Researcher: The target is an acyl carrier protein from the Bacteroidota/Chlorobiota group: MEDKFIDALKEALEMEDQEINFDDNFRDYDTWDSLSRLSLIAVLDSEFDVQIEDAKFAKLITVRDLYNAVVPTE

The starting nanobody, numbered sequentially, is: QVQLVESGGGLVQAGGSLRLSCTASGRTFNRRQMAWFRQAPGKEREFLATVFWRTGRAYYMDSVKGRFTISRDKGKNTVYLQMDSLKPEDTAVYYCTARVDRRAGSLYWGQGTQVTVSS

Modelled complex:
């Protein structure tokens, strides 16, 4: 679950050799731009079958917020 | 410092196929990621697919999943978009883009190639 999510996020943002902390603001990452945003949406859809609406995505701040939007809790 | 040149556009009948190419030149370092977008008249630019340069892994938006395939040839500094089962609604100018640096804002865009799908 978490490992698969972290791997997906690292690939989309090209951060494979870096640590990701769930409290990070993902928009502060060096690779964050319009392409990485769109790539992340496509990667998450492919890996988790989840399509996050633009309005909902705009409200997500931390990696934890993103994880909770992608991997539903019960 | 990077120039992208698209080719392979043209007129094709519905149900047909086209293969677009995008070749990068002027590079002095590794490409990180390449992608295809399109823009139909009167519509917003639409993201279609991306490929990560190191791994070759590709990802697609639902509108083209199963019909389009993005791939890359590292030796030729080229990304391809194989478009199958084309529909009139695929008519657009197709643009490639490349990220050549890990930093935000380092995207390069090609001039676009016209694809027209007749019914």
């Amino acid at each position: 679950m978490e490992d698969k999510f972290i791997d997906a996020l690292k690939e989309a943002l090209e951060m494979e050799d870096q640590e990701i902390n769930f409290d990070d603001n993902f928009r502060d990452y060096d690779t964050w731009d319009s392409l990485s945003r769109l790539s992340l949406i496509a990667v998450l859809d492919s890996e988790f079958d989840v399509q996050i609406e633009d309005a909902k995505f705009a409200k997500l701040i931390t990696v934890r917020d993103l994880y909770n939007a992608v991997v539903p809790t019960e | 410092q990077v120039q992208l040149v698209e080719s392979g556009g043209g007129l094709v009948q519905a149900g047909g196929s086209l293969r677009l190419s995008c070749t990068a030149s002027g590079r002095t370092f590794n490409r990180r990621q390449m992608a295809w977008f399109r823009q139909a008249p009167g519509k917003e630019r639409e993201f279609l697919a991306t490929v990560f340069w190191r791994t070759g892994r590709a990802y697609y938006m639902d509108s083209v999943k199963g019909r389009f395939t993005i791939s890359r040839d590292k030796g030729k500094n080229t990304v391809y978009l194989q478009m199958d089962s084309l529909k009139p609604e695929d008519t657009a100018v197709y643009y490639c883009t490349a990220r050549v640096d890990r930093r935000a804002g380092s995207l390069y865009w090609g001039q676009g190639t016209q694809v027209t799908v007749s019914s």

Modeller: All structures and binding outcomes here are computed, and none is measured.

Researcher: What does Y59N+A104L do, in CDR2 and CDR3?

Modeller: It makes binding far less likely, by the model. Binder Tyr59 hydrogen-bonds to target Glu11 and lies against Ala42, Val43 and Ser46, while binder Ala104 makes a backbone bond with target Asp30. The variant has no reliable placement, and either substitution could be responsible.

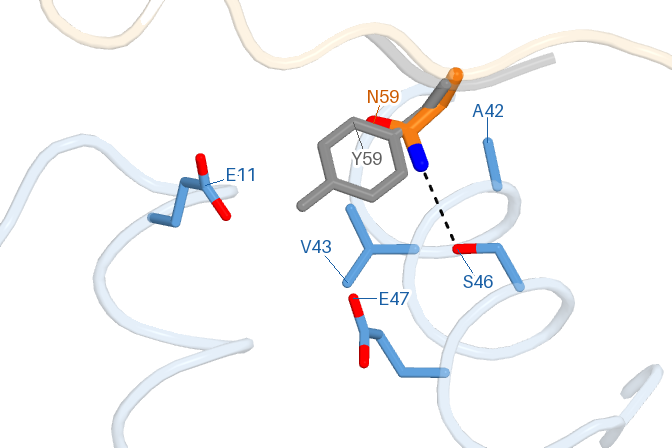
Y59N by target Glu11, Ala42 and Val43, with the old side chain gray, the new orange and target residues blue. Each close-up shows one of several predicted models, with close polar atoms joined by dashes; the description keeps to bonds found in a majority of the models.

Researcher: And Y59A+R99S, shortening a side chain in each of those loops?

Modeller: Predicted binding becomes less likely. Binder Ala59 still touches target Ala42 and Val43 but loses the Glu11 bond. Binder Ser99 gives up arginine's salt bridges to target Glu14 and Asp33, and a new bridge from binder Arg32 to Asp33 apparently cannot compensate for the losses.

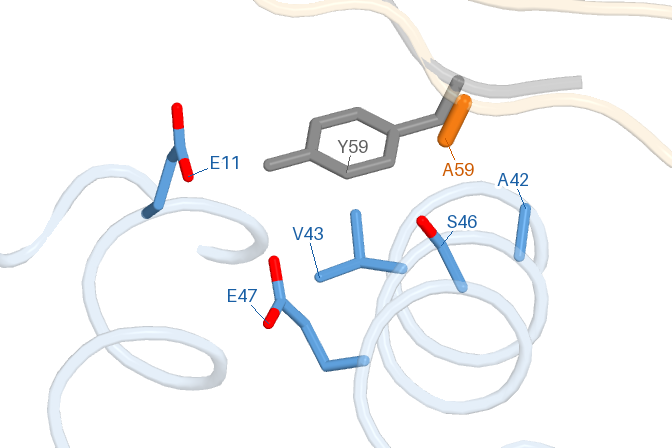
Y59A near target Glu11, Ala42 and Val43.

Researcher: What about T97I+A104W, both in CDR3?

Modeller: The prediction hardly moves. Binder residue 97 only grazes target Leu35 either way. Binder Trp104 loses the backbone bond to target Asp30, suggesting that bond is dispensable.

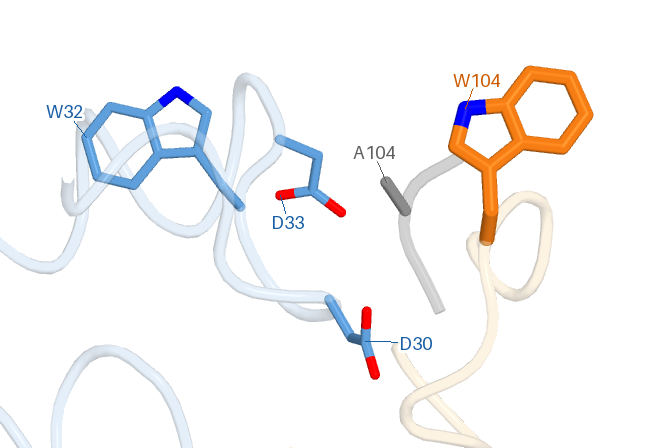
A104W near target Asp30, Trp32 and Asp33.

Researcher: Suppose we combine T50S in CDR2 with R99F+A104V+L107I in CDR3?

Modeller: The model finds binding much less likely and gives no dependable pose. Phenylalanine cannot reproduce binder Arg99's salt bridges, and isoleucine reshapes a side chain resting on target Leu35, but the effects cannot be separated.

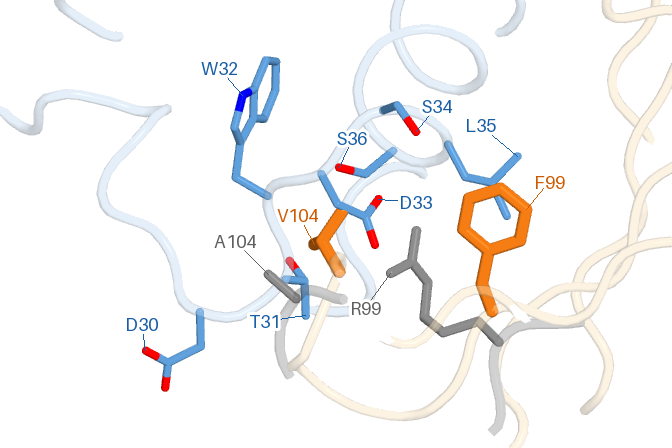
R99F+A104V overlaid on the earlier design's pose, near target Asp30, Asp33 and Leu35.

Researcher: How does R102I fare alone, in CDR3?

Modeller: It is about as likely to bind as the reference, by the model. Binder Ile102 keeps the contact with target Thr31 and loses the salt bridge to Asp17, so that bridge seems to add little.

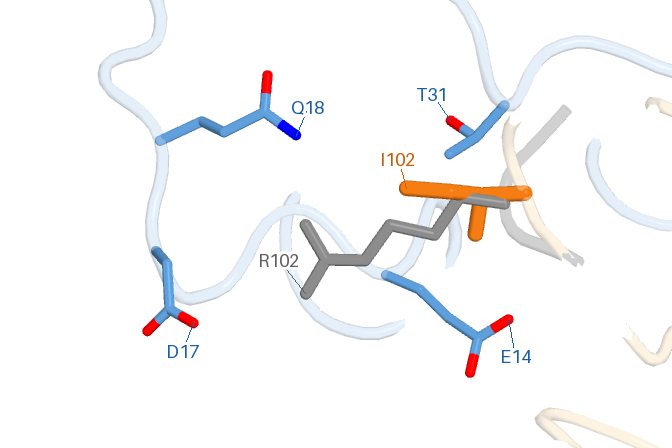
R102I near target Asp17 and Thr31.

Researcher: And R31I, in CDR1?

Modeller: This variant is more likely to bind, by the model, and becomes the reference. Neither side chain touches the target consistently. Binder Phe52 trades target Glu14 for Val43, but the contacts offer no clear explanation.

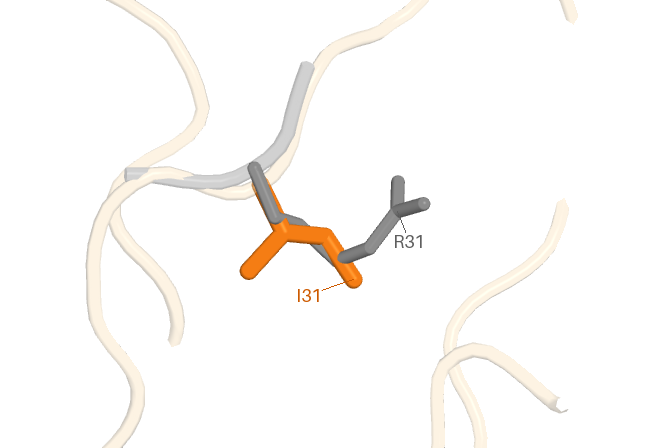
R31I, with no target residue close enough to draw.

Researcher: What happens with R57V+Y59H in CDR2?

Modeller: The predicted chance of binding drops sharply. Binder Val57 loses arginine's salt bridges to target Glu11 and Glu47. Binder His59 preserves the Glu11 hydrogen bond and most of the packing, though not against Ser46. Keeping that bond is evidently not enough.

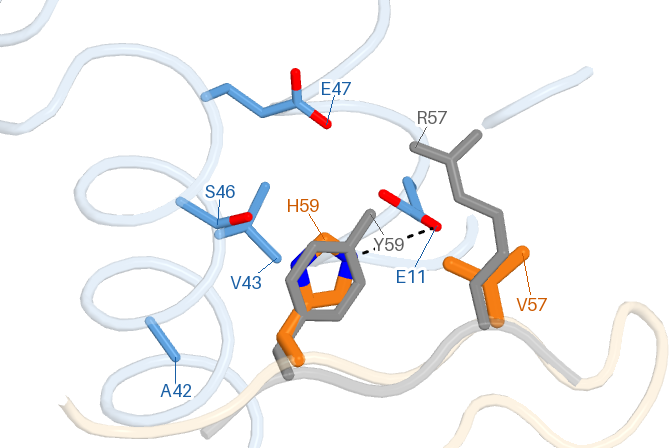
R57V+Y59H near target Glu11, Ser46 and Glu47.

Researcher: How about R54L+R99Q, in CDR2 and CDR3?

Modeller: It is less likely to bind, by the model. Binder Arg54 only brushed target Glu16, and leucine makes no lasting contact. Binder Gln99 replaces the salt bridge to target Asp33 with hydrogen bonds to Asp33 and Ser36, and touches Leu35. Removing two positive charges may hurt against this acidic target, though neither is tested alone.

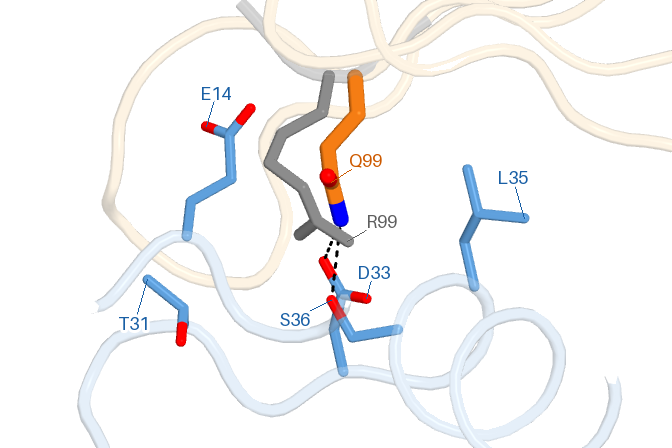
R99Q near target Asp33, Leu35 and Ser36.

Researcher: What does R32Q do in CDR1?

Modeller: Predicted binding is essentially unchanged. Binder Arg32 rests against target Glu14 and glutamine scarcely reaches it, so the contact appears minor in this reference.

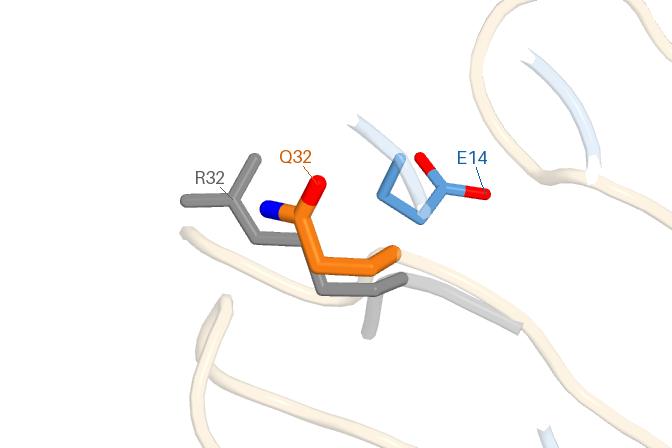
R32Q near target Glu14.

Researcher: And R57S+Y59E+R102G+L107P, across CDR2 and CDR3?

Modeller: Binding is far less likely, by the model, with no trustworthy pose. The binder loses arginines that paired with target Glu11 and Asp17. Its Glu59 would probably repel Glu11, and Pro107 could distort the loop beside target Leu35.

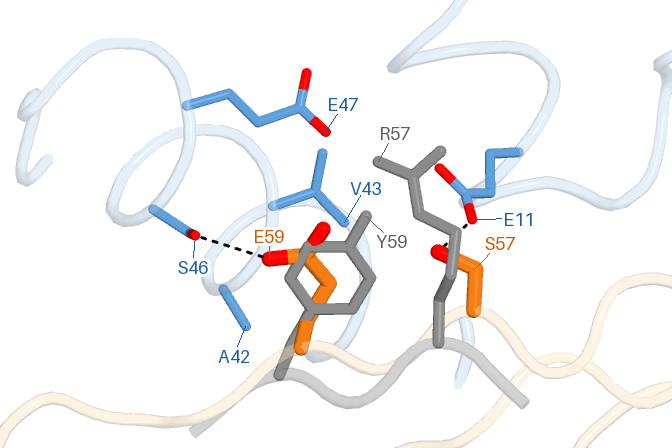
R57S+Y59E near target Glu11, Val43 and Glu47.

Researcher: What about A35V+R54P+T97N+R102L, spanning all three loops?

Modeller: The model rates this one less likely to bind. Binder Val35 gains packing against target Leu35, which binder Asn97 still only skims, and binder Pro54 makes no stable contact. Binder Leu102 exchanges the bridge to target Asp17 for contact with Glu14. Since R102I was tolerated, the cost may lie elsewhere.

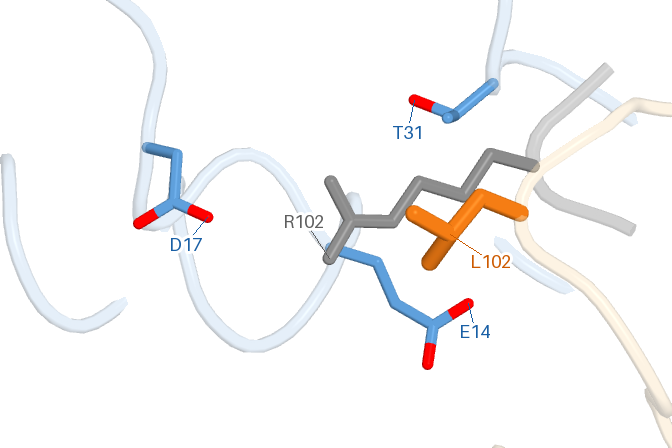
R102L near target Glu14, Asp17 and Thr31.

Researcher: How does F52I+Y59F affect CDR2?

Modeller: The modelled likelihood of binding falls steeply. Binder Ile52 leaves target Glu11, Ala12 and Val43 for Glu14, and binder Phe59 lacks the hydroxyl that bonded to Glu11. The pose shifts, separating binder Phe37 from target Leu35 and binder Lys65 from target Asp45. The original aromatic pair may help set the binding orientation.

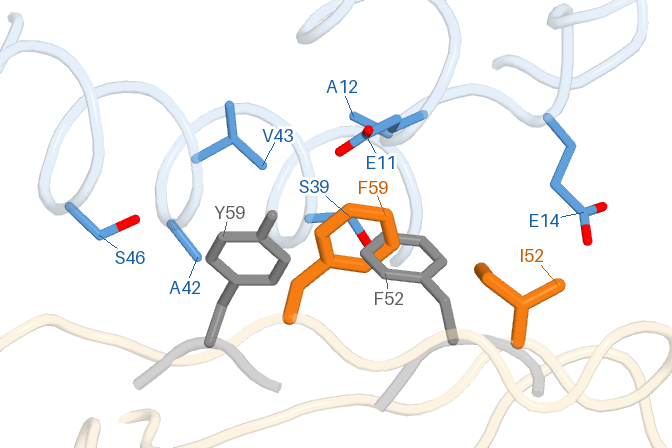
F52I+Y59F near target Glu11, Ala12, Glu14 and Val43.

Researcher: And F52Y+L107V, in CDR2 and CDR3?

Modeller: Binding is more likely, by the model, so this is the new reference, retaining R31I. Binder Tyr52 keeps an aromatic ring against target Ala12 and adds a hydrogen bond to its backbone. The smaller binder Val107 still meets target Leu35, and binder Gly105 gains a bond to target Asp33. Either substitution could supply the benefit.

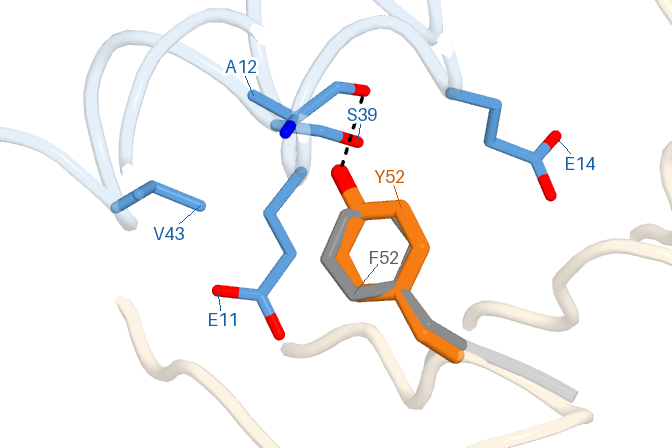
F52Y near target Ala12 and Glu14.

Researcher: What comes of F29S+R57H+R99N+S106D, across all three loops?

Modeller: The model judges it more likely to bind, and all four substitutions join the reference. Binder residues 29 and 106 make no steady contact before or after. Binder His57 hydrogen-bonds to target Glu11 in place of a salt bridge. Binder Asn99 likewise trades its bridge for hydrogen bonds to target Asp33 and Ser36, and lies against Leu35.

Binder Arg32 now pairs with target Asp33 and bonds to Thr31's backbone, while binder residues 102, 104 and 105 lose earlier bonds. A shorter residue 99 may make room for Arg32, but the Ser99 and Gln99 variants also drew it in and fared worse, so Asn99 cannot take sole credit.

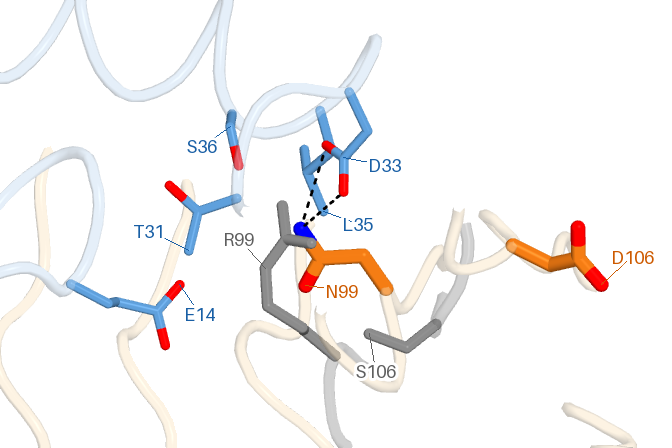
R99N+S106D near target Asp33, Leu35 and Ser36.

Researcher: What does R32K do in CDR1?

Modeller: It leaves the binder much less likely to bind, by the model. Binder Arg32 bridges target Glu14 and Asp33 and hydrogen-bonds to Thr31's backbone and Ser36. Lysine merely touches Glu14, and binder Thr50 loses its bond to target Ser39. Arginine's broad guanidinium group probably sustains a network that charge alone cannot. That network was absent when glutamine was tolerated.

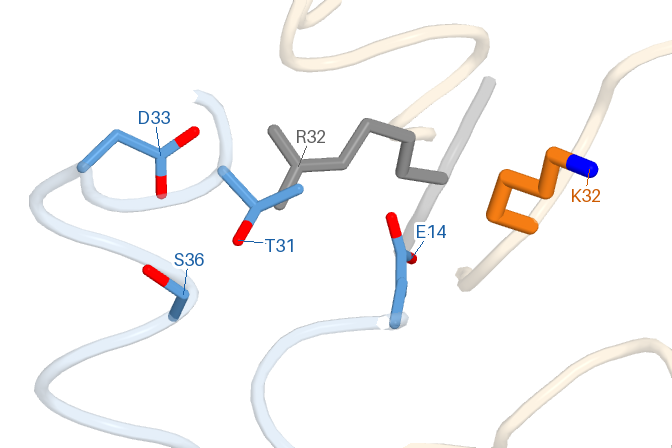
R32K near target Glu14, Thr31, Asp33 and Ser36.

Researcher: How about Y52E+Y59L+R102V+V107T, in CDR2 and CDR3?

Modeller: Predicted binding is far less likely, and no convincing pose emerges. The binder loses both tyrosines around target Glu11 and Ala12, and puts an acid near Glu14. It also loses Arg102, which in this reference pairs with target Asp30, and its Thr107 brings a hydroxyl toward target Leu35. Any of these could contribute.

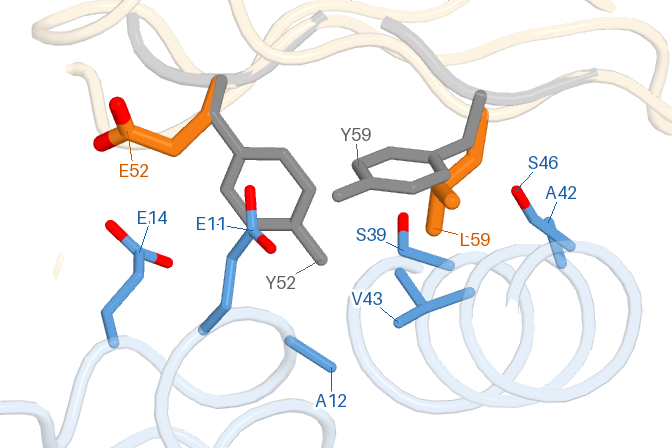
Y52E+Y59L overlaid on the earlier design's pose, near target Glu11, Ala12 and Glu14.

Researcher: And R32S+N99P+R103P+V107T, in CDR1 and CDR3?

Modeller: By the model, binding becomes much less likely. Binder Ser32 reduces arginine's network to a hydrogen bond with target Glu14. Binder Pro99 keeps its packing but loses the bonds to target Asp33 and Ser36, and binder Pro103 loses a backbone bond to target Asp30. Binder Thr107 swaps packing on target Leu35 for a bond to Ser34. New bridges from binder Arg102 to target Glu14 and Asp33 do not appear to offset all this.

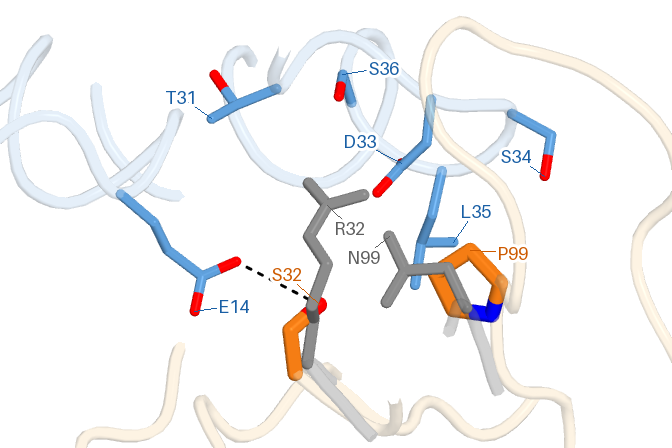
R32S+N99P near target Glu14, Asp33 and Ser36.

Researcher: What about Q33D+R102Y, in the same loops?

Modeller: The model makes binding far less likely and cannot place the variant with confidence. Binder Gln33 touched target Leu35 and bonded to Ser39; aspartate is shorter and brings negative charge toward an acidic protein. Binder Tyr102 cannot form arginine's bridge to target Asp30. Their separate costs are unknown.

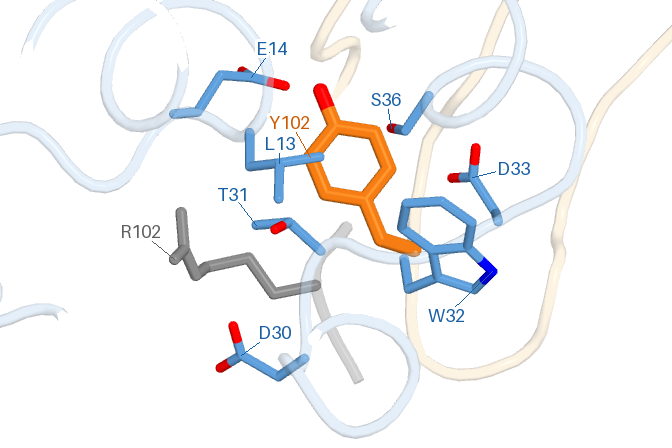
R102Y overlaid on the earlier design's pose, near target Glu14, Asp30 and Thr31.

Researcher: Which design is best overall?

Modeller: The reference carrying F29S+R31I+F52Y+R57H+R99N+S106D+L107V has a confidently predicted interface and is far more likely to bind than the start, by the model: QVQLVESGGGLVQAGGSLRLSCTASGRTSNIRQMAWFRQAPGKEREFLATVYWRTGHAYYMDSVKGRFTISRDKGKNTVYLQMDSLKPEDTAVYYCTANVDRRAGDVYWGQGTQVTVSS

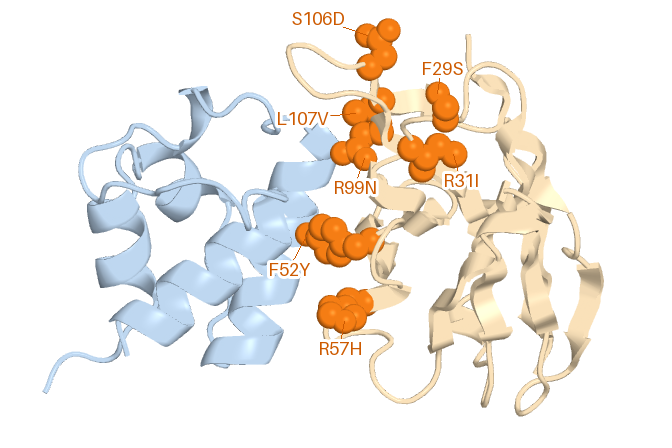
The final complex, with the target pale blue, the binder pale orange and side chains differing from the start as orange spheres.

Researcher: What does this target want from a binder?

Modeller: The predictions favor hydrogen-bond donors facing its acidic residues, with nonpolar packing against its helices. In the best design, binder Arg32 ties together target Glu14, Thr31, Asp33 and Ser36, and it has the clearest individual support. Binder Asn99 adds a short polar side chain at target Asp33 and Ser36, while binder Arg102 and the backbone of Arg103 engage target Asp30.

Binder Tyr52 and Tyr59 offer rings that pack and hydroxyls that bond around target Glu11 and Ala12, helped by binder His57. Binder Phe37, Phe47 and Val107 cover the patch formed by target Leu35 and Leu38, with binder Gln33 and Thr50 bonding to target Ser39.

The predictions argue against lysine at binder position 32 once its network forms. They also disfavor replacing Tyr59, placing acids at 33, 52 or 59, and adding prolines to CDR3, although that evidence comes only from combined substitutions.